Mutational analysis of a minibinder against an NADH-quinone oxidoreductase

The target is an NADH-quinone oxidoreductase from an Armatimonadota bacterium, or possibly one domain of it. The binding site spans several strands, a helix and neighbouring loops. The binder is a 76-residue helical miniprotein that meets this surface mainly through its first and third helices. All structures and binding outcomes described here are computed rather than measured.

Target sequence: MINEELESAIRQNFPDAVEGSADCRGRLLLTVRADQIVPICRFAKEKLGFDFPDCITGVDTGQHLEVVYTLWSMDRRVELNLKVVVPYDNPVLDSVTCVWQGANWHEREVYDLFGIEFRNHPDLRRILLPEDFEGFPFRKDYTEID

Starting binder sequence: GRVLSEPEIRKLIVRAMRKFYRRVMSGDSDTEEDLEALKEEMEEVVKNTPEEYKDKFRRIFDRFFQFAKRYYERFR

A model of the two together, with the target as the first chain:
């Protein structure tokens, strides 16, 4: 019910941006075009009441990289998950820090571990690993050099 | 005992992080036991860390542990 309403609202406002949907144990997951992530997140915050990203995580599937945004609405008491696909050879997305300042450290974690760059992030640098660490250890092709 | 070098400490922390991540992604991380195992591995690394680096690696551990809790909640 609520998930159907959320999906319908996003599809209606971004008809060419939703590439897929899934129900993951009652949690809505929408796959959206990477170049639409900021406008969709802004819509989710301003029109659907998603107050903050509870989590932003990376995935390396072996075919491409992904970023999953778990958004929370305090008023609705529901989560919305957005997934974008990022190619290995150009692993760049627009930062959603312009939508929620709280995305800052989440995006730094993803950069730190997966090497996904977030354009217009105000201070994109390592947060989990030392600044002089080489490579991105959650990539499947990561090899320890030490 | 022998004190670990900074590269050795980084390598062990990364191994612990990768082990946790693979368990979560495979669906094996459905219990608090995996979080406790991660905590124990990282505490052992910090215990063997030279005093001059303990604060640095403690902060890395604490940040990763909060990150790991969020991953666990996502894939629970």
């Amino acid at each position: 019910m609520i998930n159907e309403e959320l999906e319908s609202a996003i599809r209606q406002n971004f008809p060419d941006a939703v590439e897929g949907s899934a129900d993951c144990r009652g949690r809505l997951l929408l796959t959206v075009r990477a170049d639409q992530i900021v406008p969709i997140c802004r819509f989710a915050k301003e029109k659907l009441g998603f107050d903050f990203p509870d989590c932003i995580t990376g995935v390396d599937t072996g075919q491409h990289l992904e970023v999953v945004y778990t958004l929370w609405s305090m008023d609705r008491r529901v989560e919305l998950n957005l997934k974008v696909v990022v190619p290995y050879d150009n692993p760049v997305l627009d930062s959603v820090t312009c939508v929620w300042q709280g995305a800052n450290w989440h995006e730094r974690e993803v950069y730190d571990l997966f090497g996904i760059e977030f354009r217009n992030h105000p201070d994109l640098r390592r947060i989990l690993l030392p600044e002089d660490f080489e490579g991105f250890p959650f990539r499947k092709d990561y090899t320890e050099i030490d | 005992g022998r004190v670990l070098s900074e590269p050795e400490i980084r390598k062990l922390i990364v191994r612990a992080m990768r082990k946790f991540y693979r368990r979560v992604m495979s669906g094996d991380s459905d219990t608090e036991e995996d979080l406790e195992a991660l905590k124990e591995e990282m505490e052992e690394v910090v215990k063997n860390t030279p005093e001059e680096y303990k604060d640095k690696f403690r902060r890395i551990f604490d940040r990763f542990f909060q990150f790991a809790k969020r991953y666990y909640e996502r894939f629970r």

Each variant is made from the running best, initially the starting binder, and compared with it. Mutations always refer to the binder.

(1) With Arg10Tyr and Arg63Met, binding is expected to increase greatly relative to the starting design. In helix 1, Tyr10 gives up the arginine's salt bridge to target Asp132 but still rests on Pro130. In helix 3, Met63 loses a hydrogen bond to the backbone of target Ile127 and lies against both Ile127 and Leu128. This hydrophobic loop may prefer uncharged partners, although neither mutation can be credited alone. Both are carried forward.

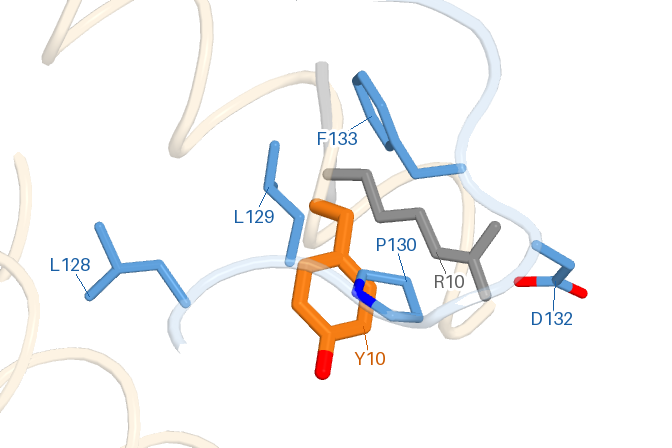
Arg10Tyr near target Pro130 and Asp132, with the old side chain in gray, the new one in orange and target residues in blue. Throughout, dashed lines are the polar contacts of just the one model drawn; a bond that most other predictions lack is treated as absent in the text.

(2) The Tyr21Pro, Arg70Met variant is modelled as a severely compromised binder. In the running best, Tyr21 of helix 1 contacts target Phe114 and Phe138 and hydrogen-bonds to the Asp60 backbone, while Arg70 of helix 3 forms a salt bridge with target Glu109. The variant cannot be placed reliably, so its contacts are unknown. Proline removes the aromatic ring and may also distort the helix.

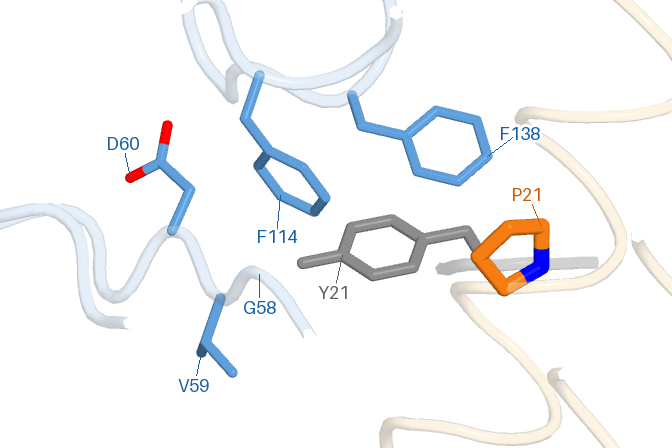
Tyr21Pro with target Asp60, Phe114 and Phe138.

(3) Introducing Val14Tyr and Tyr21Thr sharply lowers predicted affinity. Val14, in helix 1, normally sits against target Phe133 and Pro137, but the variant has no dependable binding mode. Tyrosine may be too bulky at position 14, and threonine too short to replace Tyr21; the effects cannot be separated.

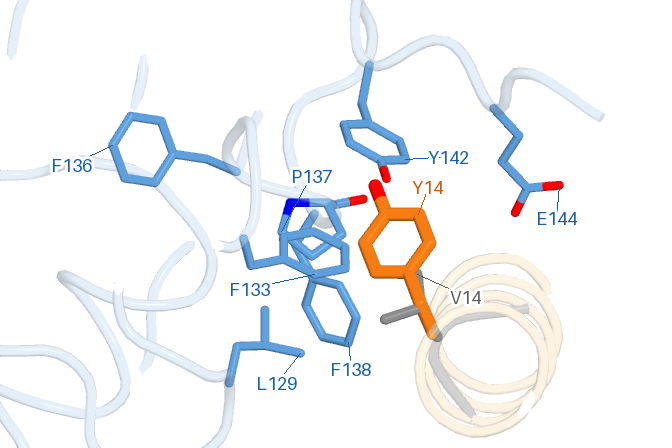
Val14Tyr, overlaid on the earlier design's pose, with target Phe133, Pro137 and Phe138.

(4) With Tyr21Asp alone, binding is expected to decrease relative to the running best. Aspartate makes no lasting contact with the target, and binder Tyr71 loses its hydrogen bond to the target Gly58 backbone. A short, charged side chain is probably a poor partner for target Phe114 and Phe138. New contacts from binder Phe67 and Phe75 do not compensate, and Tyr21 stays.

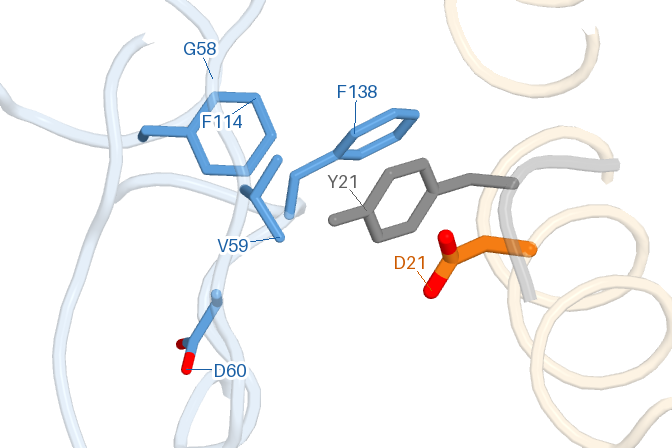
Tyr21Asp with target Gly58, Asp60, Phe114 and Phe138.

(5) The Phe64Glu, Phe67Leu variant is predicted to be a much poorer binder. In helix 3, Glu64 keeps contact with target Leu128 but loses Leu129. Leu67 only grazes target Glu109, Leu113 and Leu128, which the phenylalanine covered, and no longer reaches Phe138. Adding charge beside leucines and shrinking a central side chain may both contribute. Neither mutation is kept.

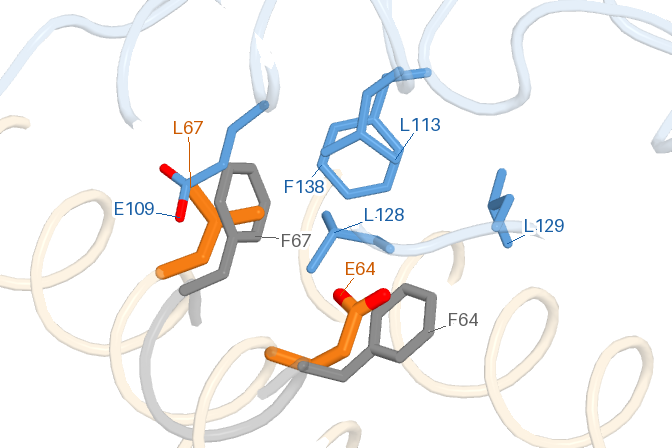
Phe67Leu and Phe64Glu with target Glu109, Leu113, Leu128, Leu129 and Phe138.

(6) Introducing Arg70Gln raises predicted affinity. The salt bridge to target Glu109 becomes a hydrogen bond, and the contact with Cys55 remains. Gln70 also lies against target Thr57 and hydrogen-bonds to the Ile56 backbone. A shorter amide, able to donate and accept hydrogen bonds, appears to fit this strand better than arginine does. The mutation is carried forward.

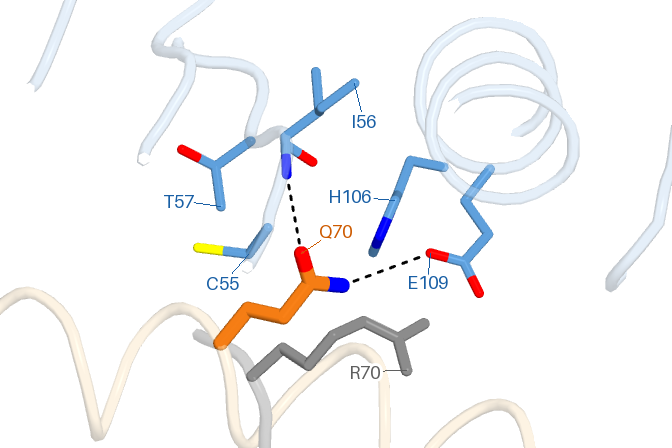
Arg70Gln with target Cys55, Ile56, Thr57 and Glu109.

(7) With Tyr21Lys and Arg76Gln, binding is expected to fall far below the running best. Lys21 reaches target Phe138 but loses Phe114 and the hydrogen bond to Asp60. At the binder's C-terminus, the backbone hydrogen bond from residue 76 to target Arg25 fades to a marginal contact, and binder Gln70 disengages from target Ile56 and Thr57. Loss of the tyrosine plausibly contributes, as in variant 4.

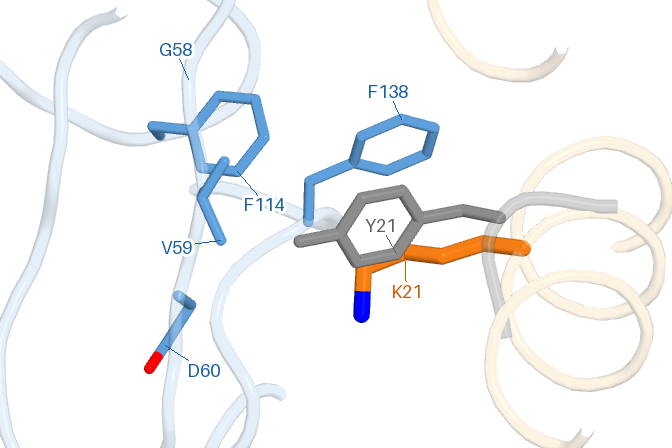
Tyr21Lys with target Asp60, Phe114 and Phe138.

(8) The Tyr10Pro, Arg76Glu variant is modelled as a greatly weakened binder. Beforehand, Tyr10 covers target Leu129 and Pro130, and the Arg76 backbone bonds to target Arg25. Afterwards, the complex is too uncertain for contacts to be assigned. Proline may disrupt helix 1, but the terminal charge reversal could also matter.

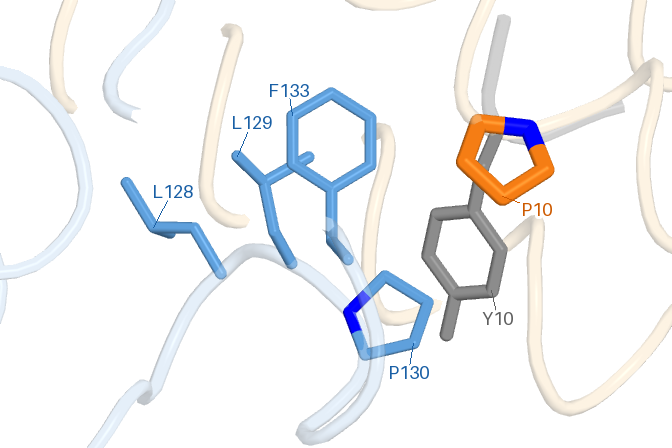
Tyr10Pro with target Leu129, Pro130 and Phe133.

(9) Introducing Glu6Val and Arg76Gln lowers computed affinity by a large margin. Position 6, in helix 1, has no persistent target contact with either side chain. Gln76 again only brushes target Arg25, and binder Gln70 loses its interactions with target Ile56, Thr57 and Glu109. These losses suggest an indirect effect but do not identify the mutation responsible.

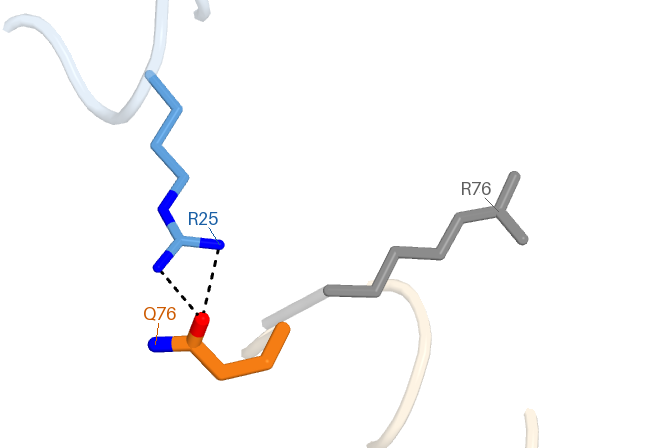
Arg76Gln with target Arg25.

(10) With Tyr21Lys and Arg59Glu, binding is expected to decrease greatly. Of the tyrosine's target partners, Lys21 retains only Phe138, and binder Gln70 loses its hydrogen bonds to target Ile56 and Glu109. Position 59, in helix 3, has no regular target partner before or after. The result fits a need for tyrosine at position 21, although the charge reversal is not tested separately.

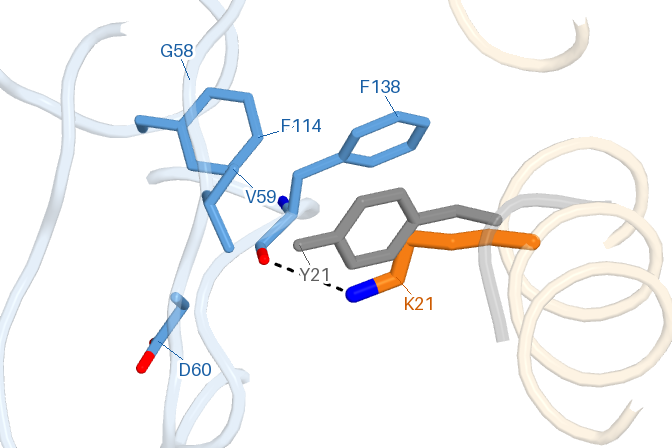
Tyr21Lys with target Gly58, Val59, Asp60, Phe114 and Phe138.

(11) The Tyr10Phe, Tyr21Phe variant is predicted to be a heavily compromised binder. Each mutation removes only a hydroxyl group. Phe10 preserves the contacts with target Leu129 and Pro130, whereas Phe21 loses the hydrogen bond to target Asp60 and the contact with Phe114. The salt bridge from binder Arg15 to target Glu144 also disappears. The Tyr21 hydroxyl may help to position its ring, though the paired mutations leave this unproven. Both tyrosines stay.

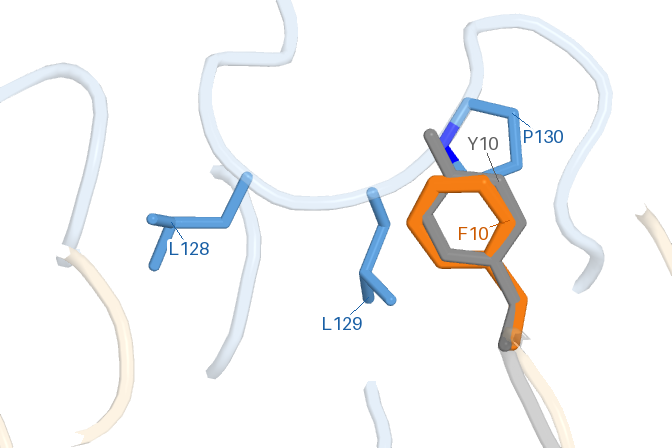
Tyr10Phe with target Leu128, Leu129 and Pro130.

(12) Introducing Met25Arg and Phe64Trp lowers predicted affinity. Arg25 in binder helix 1 only skims target Val59, as methionine did. Trp64 adds a contact with target Leu113 and a hydrogen bond to the Leu128 backbone. However, binder Tyr10 loses target Leu129, and binder Arg15 loses target Glu144. The larger ring may gain locally at the expense of helix 1, or the new charge may be unfavourable.

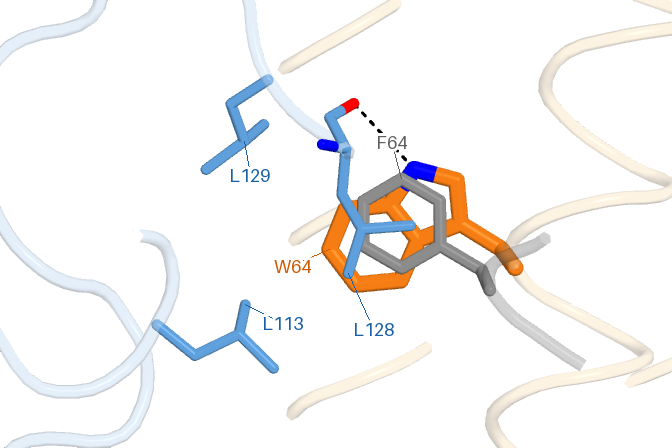
Phe64Trp with target Leu113, Leu128 and Leu129.

(13) With Ile60Lys, Glu73Arg and Arg74Leu, all in helix 3, binding is expected to increase. Positions 60 and 73 previously made only glancing contacts. Lys60 now hydrogen-bonds to the backbone of target Ile127 and Leu128, and Arg73 forms salt bridges with target Asp54 and Glu79 while its backbone bonds to Arg27. Leu74 keeps the contacts with target Arg27 and Val68 but drops a hydrogen bond to Thr57, and binder Gln70 loses its bond to target Glu109. Better charge pairing is a plausible reason for the gain, but no mutation is isolated. All three are carried forward.

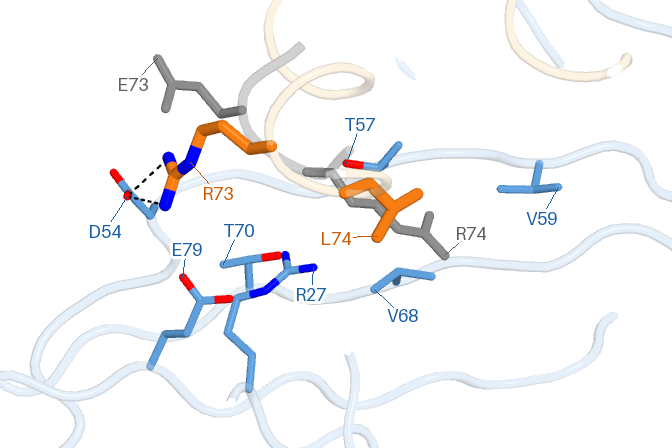
Arg74Leu and Glu73Arg with target Arg27, Asp54, Thr57, Val68 and Glu79.

(14) The Phe67Gly, Phe75Leu variant is modelled as a far weaker binder. Gly67 vacates the surface formed by target Glu109, Leu113 and Phe138, and the binder shifts, breaking the salt bridge from its Arg73 to target Asp54. Position 75 has no consistent target contact in either design. As in variant 5, the Phe67 ring appears to be an anchor, although glycine may also destabilise helix 3 and Leu75 could contribute.

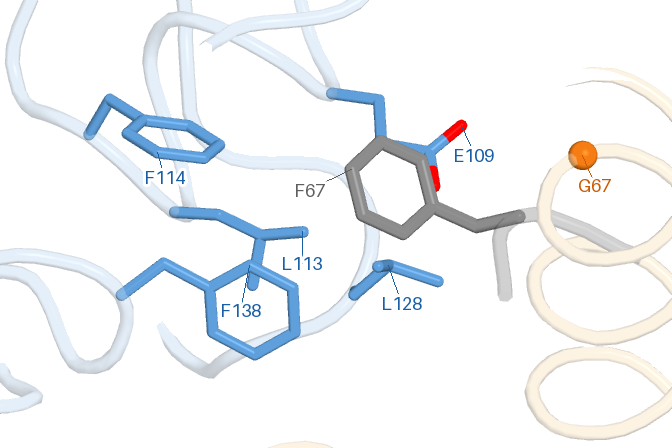
Phe67Gly with target Glu109, Leu113 and Phe138.

(15) Introducing Arg76Gln alone leaves predicted affinity about level. In this running best, Arg76 only grazes target Arg25 and Arg27, whereas the Gln76 backbone hydrogen-bonds to target Arg25. The terminal side chain seems to matter little here, so the losses in variants 7 and 9 may reflect the accompanying mutations or the earlier background. Arg76 is retained.

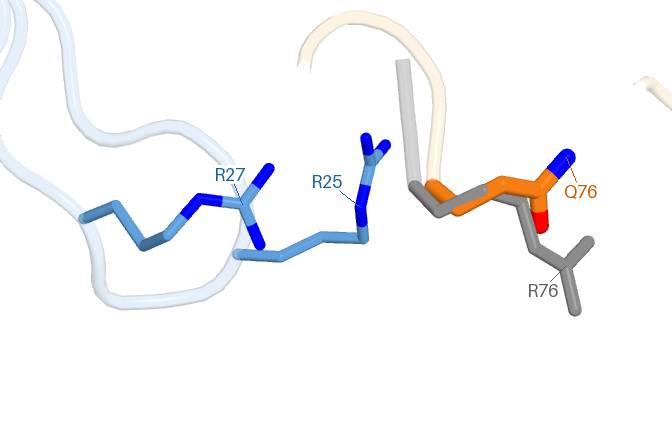
Arg76Gln with target Arg25 and Arg27.

(16) With Tyr72Ala, binding is expected to decrease. Neither side chain at this helix 3 position stably touches the target, so direct contacts do not explain the result. Elsewhere, binder Arg15 loses its salt bridge to target Glu144, and binder Tyr71 loses target Phe138. Tyr72 may support the binder's own fold, and it stays.

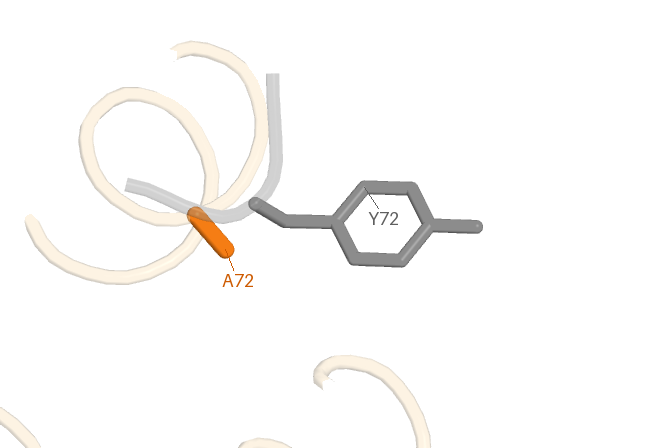
Tyr72Ala, with no target residue close enough to be drawn.

(17) The Met25Glu variant is predicted to be a strongly compromised binder. Glutamate exchanges a light contact with target Val59 for a salt bridge to Lys140. Meanwhile, binder Tyr71 loses its interactions with target Gly58 and Phe138, and binder Arg73 loses its salt bridge to target Asp54. Together with variant 12, this suggests that charge at position 25 unsettles the wider interface. Met25 stays.

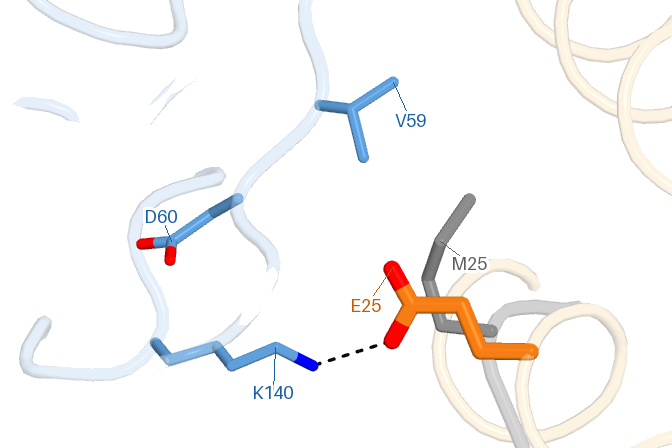
Met25Glu with target Val59, Asp60 and Lys140.

The best design overall is variant 13, which carries Arg10Tyr, Ile60Lys, Arg63Met, Arg70Gln, Glu73Arg and Arg74Leu. Its interface is modelled with confidence, and it is predicted to bind far better than the starting design.

Final binder sequence: GRVLSEPEIYKLIVRAMRKFYRRVMSGDSDTEEDLEALKEEMEEVVKNTPEEYKDKFRRKFDMFFQFAKQYYRLFR

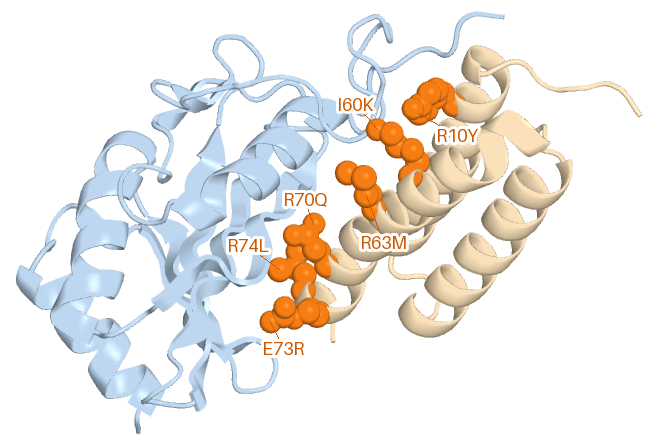
The final complex, with the target in pale blue, the binder in pale orange and side chains that differ from the start as orange spheres.

For this target, the predictions favour an aromatic centre around target Phe138, built from binder Tyr21, Phe67 and Tyr71 with support from Met17. Tyr21 supplies both ring contacts and a hydrogen bond to the target backbone, and every variant that replaces it fares worse. The target loop from Ile127 to Pro130 is best matched by largely hydrophobic side chains, here binder Tyr10, Val14, Met63 and Phe64.

Around that centre, the predictions favour glutamine over arginine at binder position 70, against target Cys55 and Thr57. They also favour, as a set, binder Lys60 beside the target loop backbone, Arg73 facing target Asp54 and Glu79, and Leu74 against target Val68. Binder Lys11, Arg15 and Arg18 make polar contacts with the target's C-terminal loop, although no variant tests them.

The predictions argue against shrinking the central aromatic residues, placing proline in helix 1 or putting charge at binder positions 21, 25 and 64, though much of this evidence comes from combined mutations. They also favour keeping binder Met25 and Tyr72 despite little or no direct contact, and they show that a new salt bridge or hydrogen bond need not offset losses elsewhere in the interface.